Scientist: The binder covers a surface of loops, strand and a little helix on a DUF1036 domain-containing protein from Actinomycetes.

The target is: MGLYFQNSTSGTVWVAYAYSNSDCSSEGDPWSKKGWFQVAPSTEVKVRSGPVNGAKYFFFAENQDRSRSWSGEFTTQLPDRAFDWCWTTGSSDSRLLGMRKIIAPVTSIDHTINLT

The starting minibinder is: SKFEELEELIKQIEEALKNKKYKKSDQLLEKAFDILDNMSKKDKISLRYKEILARLMILFAKHRRESAEYAKEKSSSSHNQ

Structure prediction before any mutation:
């Protein structure tokens, strides 16, 4: 059980996602962001284990050459390396990228985001 | 054994929640659910598995409730809290 990303494209996709983290409240925002998860073509990856029913997440994804992205309105700094940061954390080498909000259905302990 | 690992994780989750270490309890819960997912089909139908799953679901609900309450105490509004 968990949060999954299915890559339904022909190329590799890289995913970053955000999850609730109350320890980040002292930074001014109770969210963390984590990446990057590599998702090969026609595969899926579990990025988070455990029940997801009714939970909120955010994500950003892009293909290998950045010719395509899956984005949204919630901007944050994301670096070109592995990270697990509070939402407000950034770096000089970060891009300002918009994450898309997801709300997992209250009736499902699993949730899959299809990247098409 | 995987069951013994899960029992130890439950103790650590309880301690993390007691100490209001919600990033720690989140990481420990994630690890515990990942262990459950990767157990054998035979283990998954056992009474011991079902009992441990029920305990972890209770701890998960406690974690989610308490961490949300803690976040409200510590922060300004963000992402429609």
């Amino acid at each position: 059980m968990g949060l999954y990303f299915q890559n339904s494209t022909s190329g590799t996709v890289w995913v970053a996602y955000a999850y609730s983290n109350s320890d980040c409240s002292s930074e001014g925002d109770p969210w963390s962001k984590k990446g990057w998860f590599q998702v090969a073509p026609s595969t899926e990856v579990k990025v988070r284990s455990g029940p997801v029913n009714g939970a909120k997440y955010f994500f950003f994804a892009e293909n290998q050459d950045r010719s395509r992205s899956w984005s949204g309105e919630f901007t944050t700094q994301l670096p070109d390396r592995a990270f697990d940061w509070c939402w407000t954390t950034g770096s000089s080498d970060s891009r300002l990228l918009g994450m898309r909000k997801i709300i997992a259905p209250v009736t499902s302990i699993d949730h899959t985001i299809n990247l098409t | 054994s995987k069951f013994e690992e899960l029992e130890e994780l439950i103790k650590q989750i309880e301690e993390a929640l007691k100490n209001k270490k919600y990033k720690k309890s989140d990481q420990l819960l994630e690890k515990a659910f990942d262990i459950l997912d990767n157990m054998s089909k035979k283990d998954k139908i056992s009474l011991r598995y079902k009992e441990i799953l029920a305990r972890l679901m209770i701890l998960f609900a406690k974690h989610r409730r308490e961490s949300a309450e803690y976040a409200k105490e510590k922060s300004s509004s963000s992402h429609n809290q």

Colleague: Its second and fourth helices form the interface. All structures and effects here come from computation, with no experimental measurement. Each variant is compared with the reference, the best design so far.

Scientist: What does Glu30Asp do? The binder's glutamate lies against target Arg48 and Ser49, hydrogen-bonding to the serine's backbone.

Colleague: Predicted affinity rises, making this the reference. Aspartate keeps those contacts, while binder Asp34 loses its hydrogen bond to Ser49, so the gain is unexplained.

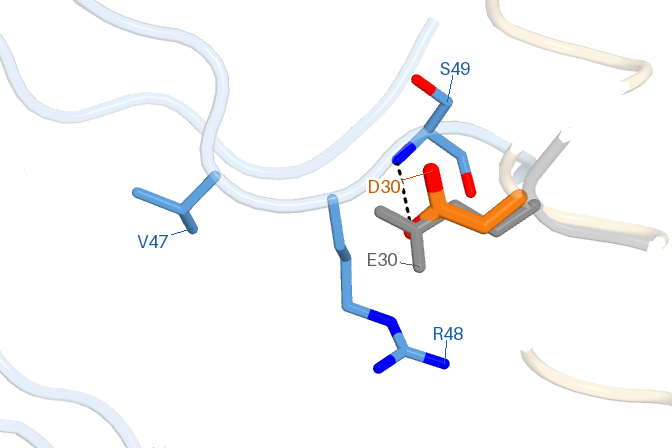
Glu30Asp near target Arg48 and Ser49, with the old side chain gray, the new orange and target residues blue. Here and below, any dashes link polar atoms that lie close in one sampled model; the text goes by what most predictions agree on, which may be fewer bonds.

Scientist: And Phe33Tyr/Tyr70Phe? Phe33 covers target Met1, Ser49, Gly50 and Pro51, while Tyr70 touches target Ser22.

Colleague: Predicted affinity falls. Both rings keep their partners, but binder Met57 leaves target Pro51. Either change could be responsible.

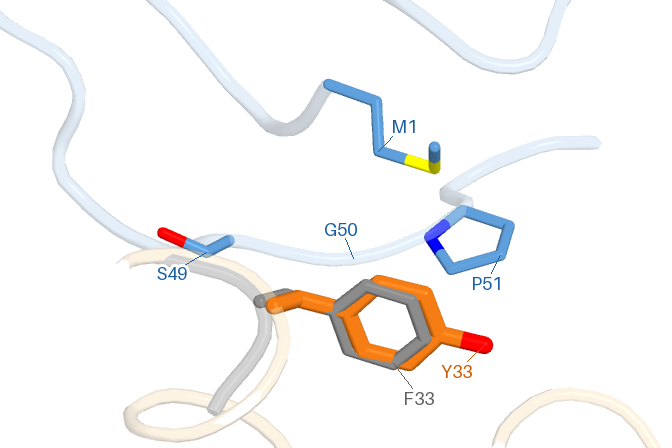
Phe33Tyr beside target Met1, Ser49, Gly50 and Pro51.

Scientist: What about Phe33Met, on that same patch?

Colleague: It brings a large fall in predicted affinity. Methionine reaches target Met1, Ser49 and Gly50 but misses Pro51, suggesting that a flat ring against the proline matters.

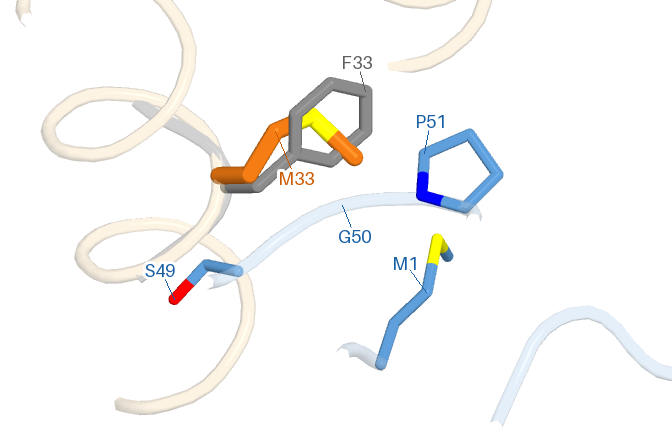
Phe33Met with target Met1, Ser49, Gly50 and Pro51.

Scientist: And Tyr70Phe alone, against target Ser22?

Colleague: Predicted affinity holds level, and the reference stays. The contact survives without the hydroxyl, which points to Phe33Tyr as the earlier pair's problem.

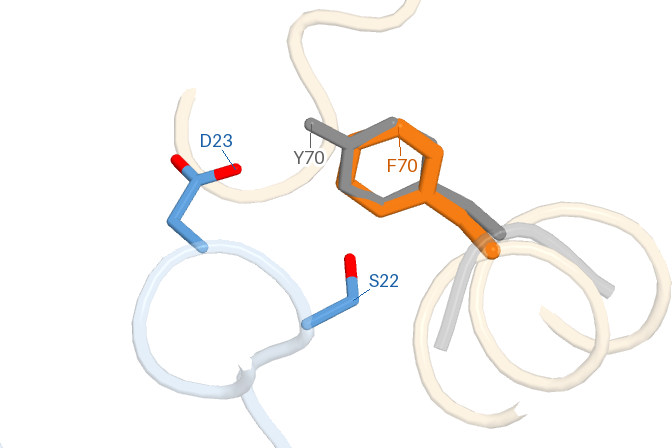
Tyr70Phe near target Ser22 and Asp23.

Scientist: How does Phe33Trp fare, where phenylalanine spans target Met1 and Pro51?

Colleague: Predicted affinity falls steeply. No reliable binding arrangement emerges; perhaps the larger ring does not fit.

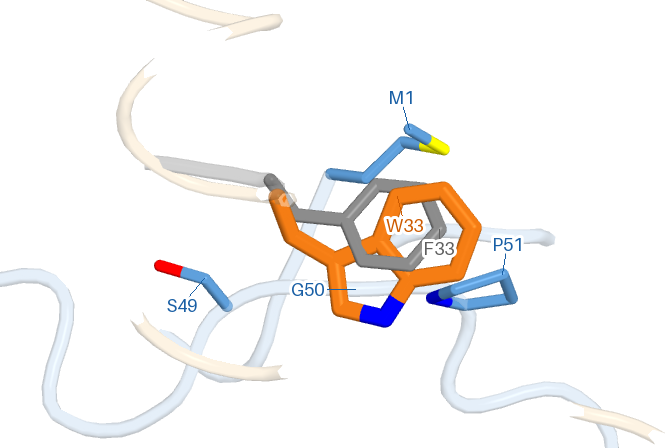
Phe33Trp beside target Met1, Ser49, Gly50 and Pro51.

Scientist: Binder Arg64 hydrogen-bonds to the backbone of target Asn53. What happens with Arg64Ala?

Colleague: Predicted affinity is about the same, so arginine stays. Alanine makes no lasting contact, implying that the bond contributes little.

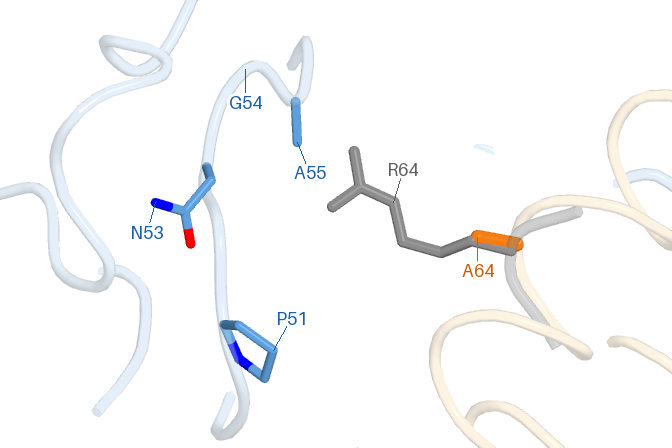
Arg64Ala near target Asn53, Gly54 and Ala55.

Scientist: What of Lys23Glu/Asp30Asn? Lys23 touches target Asn21 and Asp23 and pairs with Asp84, while binder Asp30 meets target Arg48 and Ser49.

Colleague: Together they lower predicted affinity. Glu23 loses the salt bridge and puts negative charge near target Asp23. Asn30 keeps its bond to the Ser49 backbone but loses its packing. Poorer charge matching is plausible at either position.

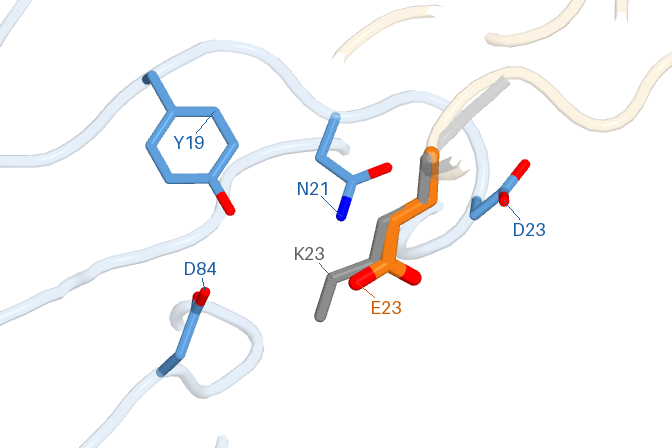
Lys23Glu with target Asn21, Asp23 and Asp84.

Scientist: And Phe60Tyr/Asn80Asp? Phe60 rests on target Pro51, while Asn80, in the binder's tail, has no stable partner.

Colleague: Predicted affinity rises, and both changes enter the reference. Tyr60 covers target Gly50 and Pro51, and Asp80 makes a backbone hydrogen bond with target Lys56. Binder His79 also engages target Asp29 and Trp31. A better seated tail may help, though neither change is isolated.

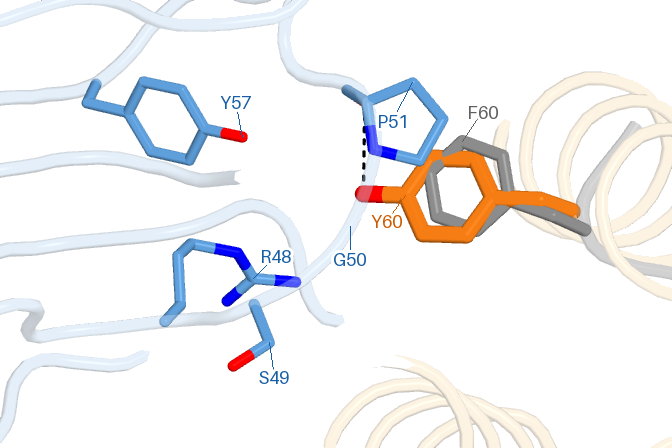
Phe60Tyr near target Ser49, Gly50 and Pro51.

Scientist: Binder Lys74 leans on target Ser25. What does Lys74Asn do?

Colleague: Predicted affinity hardly moves, and lysine stays. Asparagine only grazes Ser25, so that contact seems dispensable.

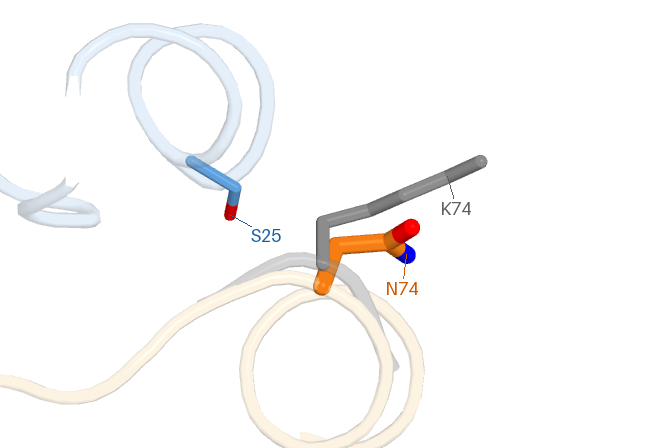
Lys74Asn beside target Ser25.

Scientist: Its neighbor also touches target Ser25. What about Ser75Gly?

Colleague: A rise in predicted affinity makes this the reference. Glycine has no persistent contact, but binder Ser76 now hydrogen-bonds to target Ser25, and binder Ser78 to target Trp31. Glycine's backbone freedom probably lets the tail settle.

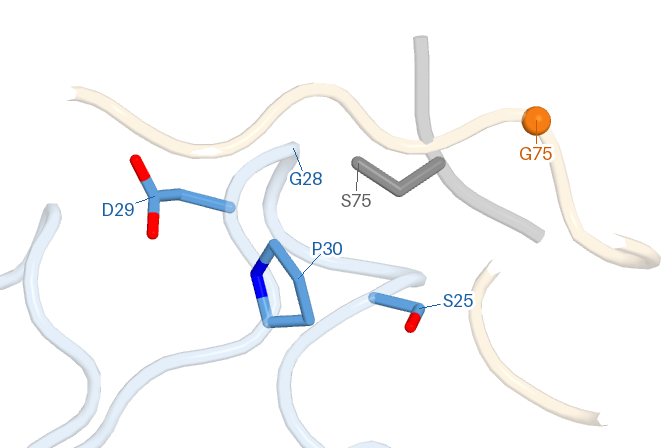
Ser75Gly near target Ser25, Gly28, Asp29 and Pro30.

Scientist: And Phe33Gln, replacing the ring over target Met1 and Pro51?

Colleague: Predicted affinity drops sharply, and the binder cannot be placed with confidence. A flexible polar amide is presumably a poor substitute on this largely nonpolar patch.

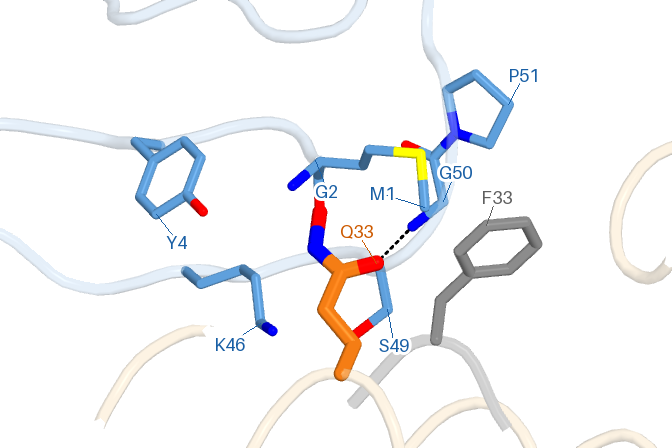
Phe33Gln with target Met1, Ser49, Gly50 and Pro51.

Scientist: Binder Asp37 hydrogen-bonds to the target's Met1 backbone and forms a salt bridge with its Lys46. How does Asp37Val fare?

Colleague: The fall in predicted affinity is large. Valine touches Met1 but can supply neither polar interaction, which likely explains the loss.

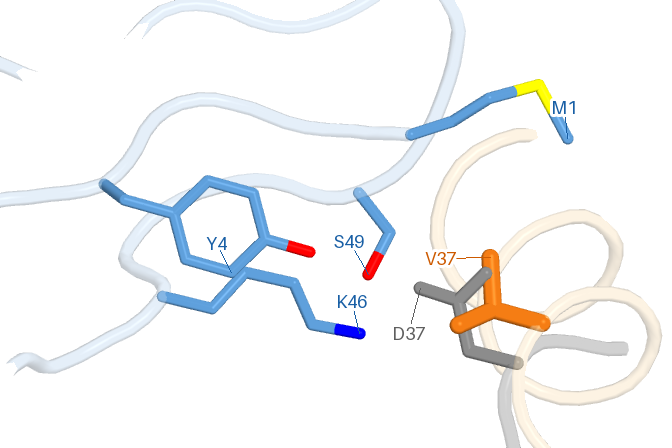
Asp37Val beside target Met1 and Lys46.

Scientist: What about Tyr70Leu/Ser76Pro? Tyr70 meets target Ser22, while Ser76 bonds to target Ser25 and touches Pro30.

Colleague: Predicted affinity falls heavily. The binder shifts, with Leu70 scarcely reaching Ser22 and Pro76 landing on target Trp31, Phe58, Phe74 and Trp87. Binder Ser78 and His79 lose hydrogen bonds. Tail displacement may be the cost, but either change could contribute.

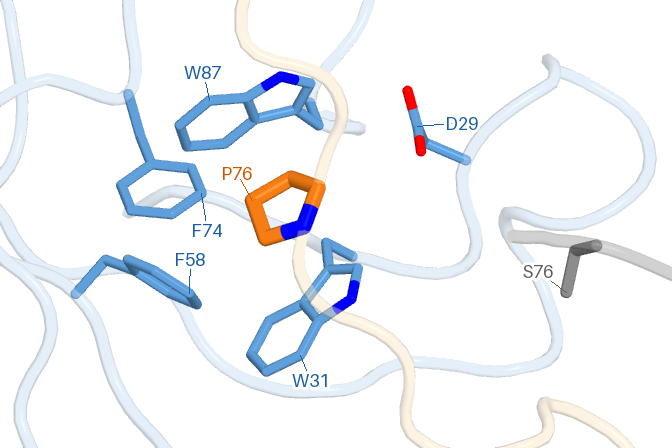
Ser76Pro near target Trp31, Phe58, Phe74 and Trp87, with the old binder overlaid on the new pose.

Scientist: Binder Asp30 now only brushes target Arg48 and Ser49. What does Asp30Glu do?

Colleague: Predicted affinity falls, although glutamate restores the packing and the bond to Ser49's backbone. Aspartate is again preferred, for reasons the contacts don't reveal.

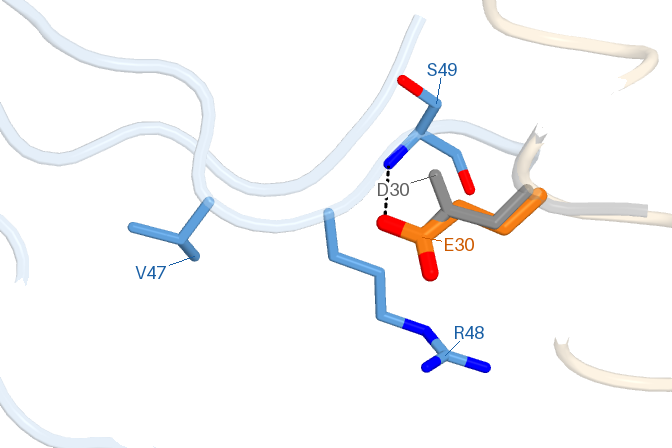
Asp30Glu beside target Val47, Arg48 and Ser49.

Scientist: And Ala71Arg, where alanine nestles against target Ser22 and Pro30?

Colleague: That lowers predicted affinity. Arginine keeps only Pro30, and binder Asp80 loses a salt bridge to target Lys101. The extra bulk may disturb how the helix sits.

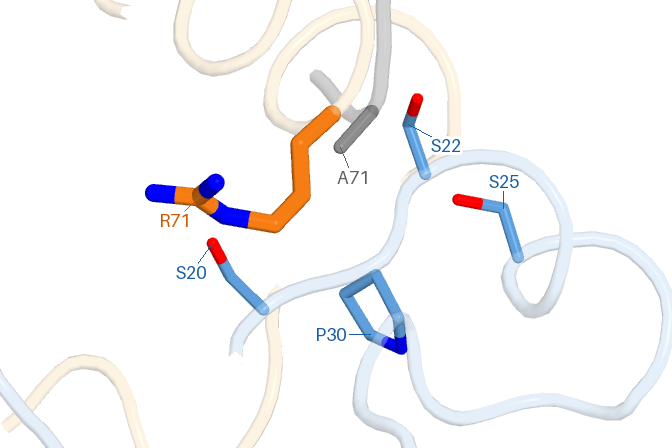
Ala71Arg near target Ser22, Ser25 and Pro30.

Scientist: What of Leu53Ala/Ser77Gly? Leu53 just reaches target Met1, and Ser77 skims target Gly28, Asp29 and Pro30.

Colleague: Predicted affinity declines. Ala53 has no steady partner, Gly77 still skims that loop, and binder Asp80 leaves target Phe74. Lost packing or a looser tail could account for it.

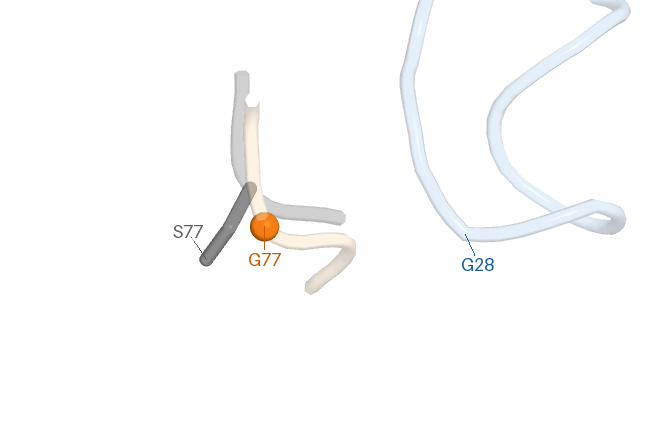
Ser77Gly beside target Gly28.

Scientist: How about Ser76Arg, at the serine touching target Ser25 and Pro30?

Colleague: Here predicted affinity falls. Arginine merely grazes target Gly28, the Ser25 bond disappears, and binder Ser78 and His79 lose hydrogen bonds. As the proline variant also hints, serine may help position the tail.

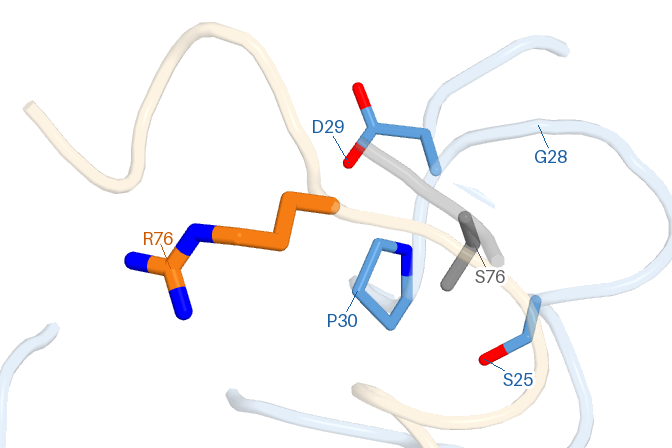
Ser76Arg with target Ser25, Gly28, Asp29 and Pro30.

Scientist: And Asp37Ser, where aspartate links target Met1 and Lys46?

Colleague: Predicted affinity falls a long way. Serine hydrogen-bonds to Lys46 but, like valine, lacks the salt bridge and the Met1 backbone bond. Polarity alone seems insufficient.

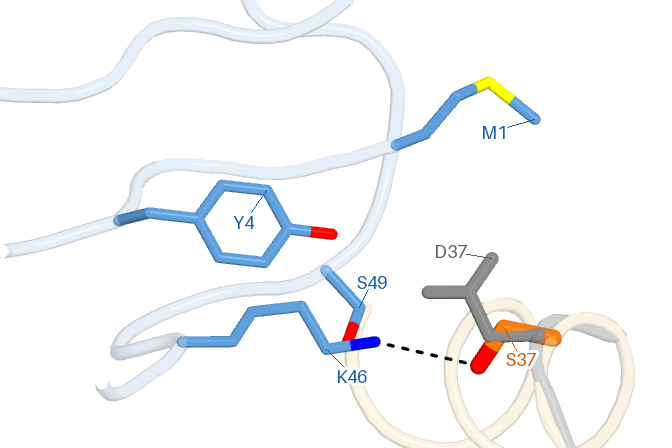
Asp37Ser near target Met1 and Lys46.

Scientist: What does His79Ser do? The histidine hydrogen-bonds to target Asp29 and lies among the target's Trp31, Phe58, Phe74 and Trp87.

Colleague: There is a steep fall in predicted affinity. Serine only brushes target Lys56, and binder Ser78 and Asp80 lose contacts too. The histidine ring probably anchors the tail in that aromatic cluster.

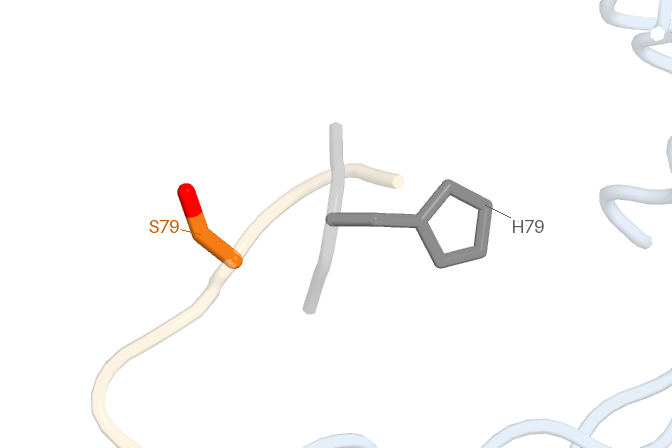
His79Ser, with the old binder overlaid on the new pose.

Scientist: Which design is best overall?

Colleague: The one carrying Glu30Asp/Phe60Tyr/Ser75Gly/Asn80Asp. Its predicted affinity is far above the starting design's, and its interface is confidently modelled.

Its sequence is: SKFEELEELIKQIEEALKNKKYKKSDQLLDKAFDILDNMSKKDKISLRYKEILARLMILYAKHRRESAEYAKEKGSSSHDQ

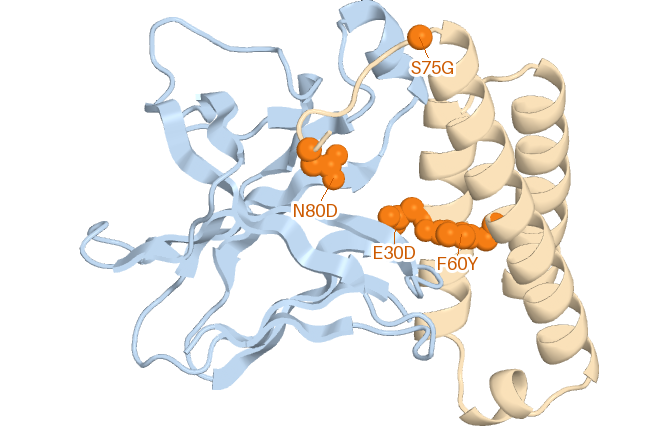
The final complex, with the target pale blue, the binder pale orange and side chains that differ from the start as orange spheres.

Scientist: So what does this target want from a binder?

Colleague: On the binder's second helix, the predictions favor phenylalanine at 33 over target Met1 and Pro51, aspartate at 37 between target Met1 and Lys46, and aspartate over glutamate at 30. In the tail, they favor flexible Gly75, hydrogen-bonding Ser76, and His79 against the target's aromatic cluster. Tyr60 and Asp80 are favored as a pair, with the ring on target Pro51 and the acid between target Lys56 and Lys101.

They argue against resizing or removing the ring at 33, neutralizing 37, stripping the ring from 79, or putting arginine at 71 or 76. Binder positions 64 and 74 appear more forgiving.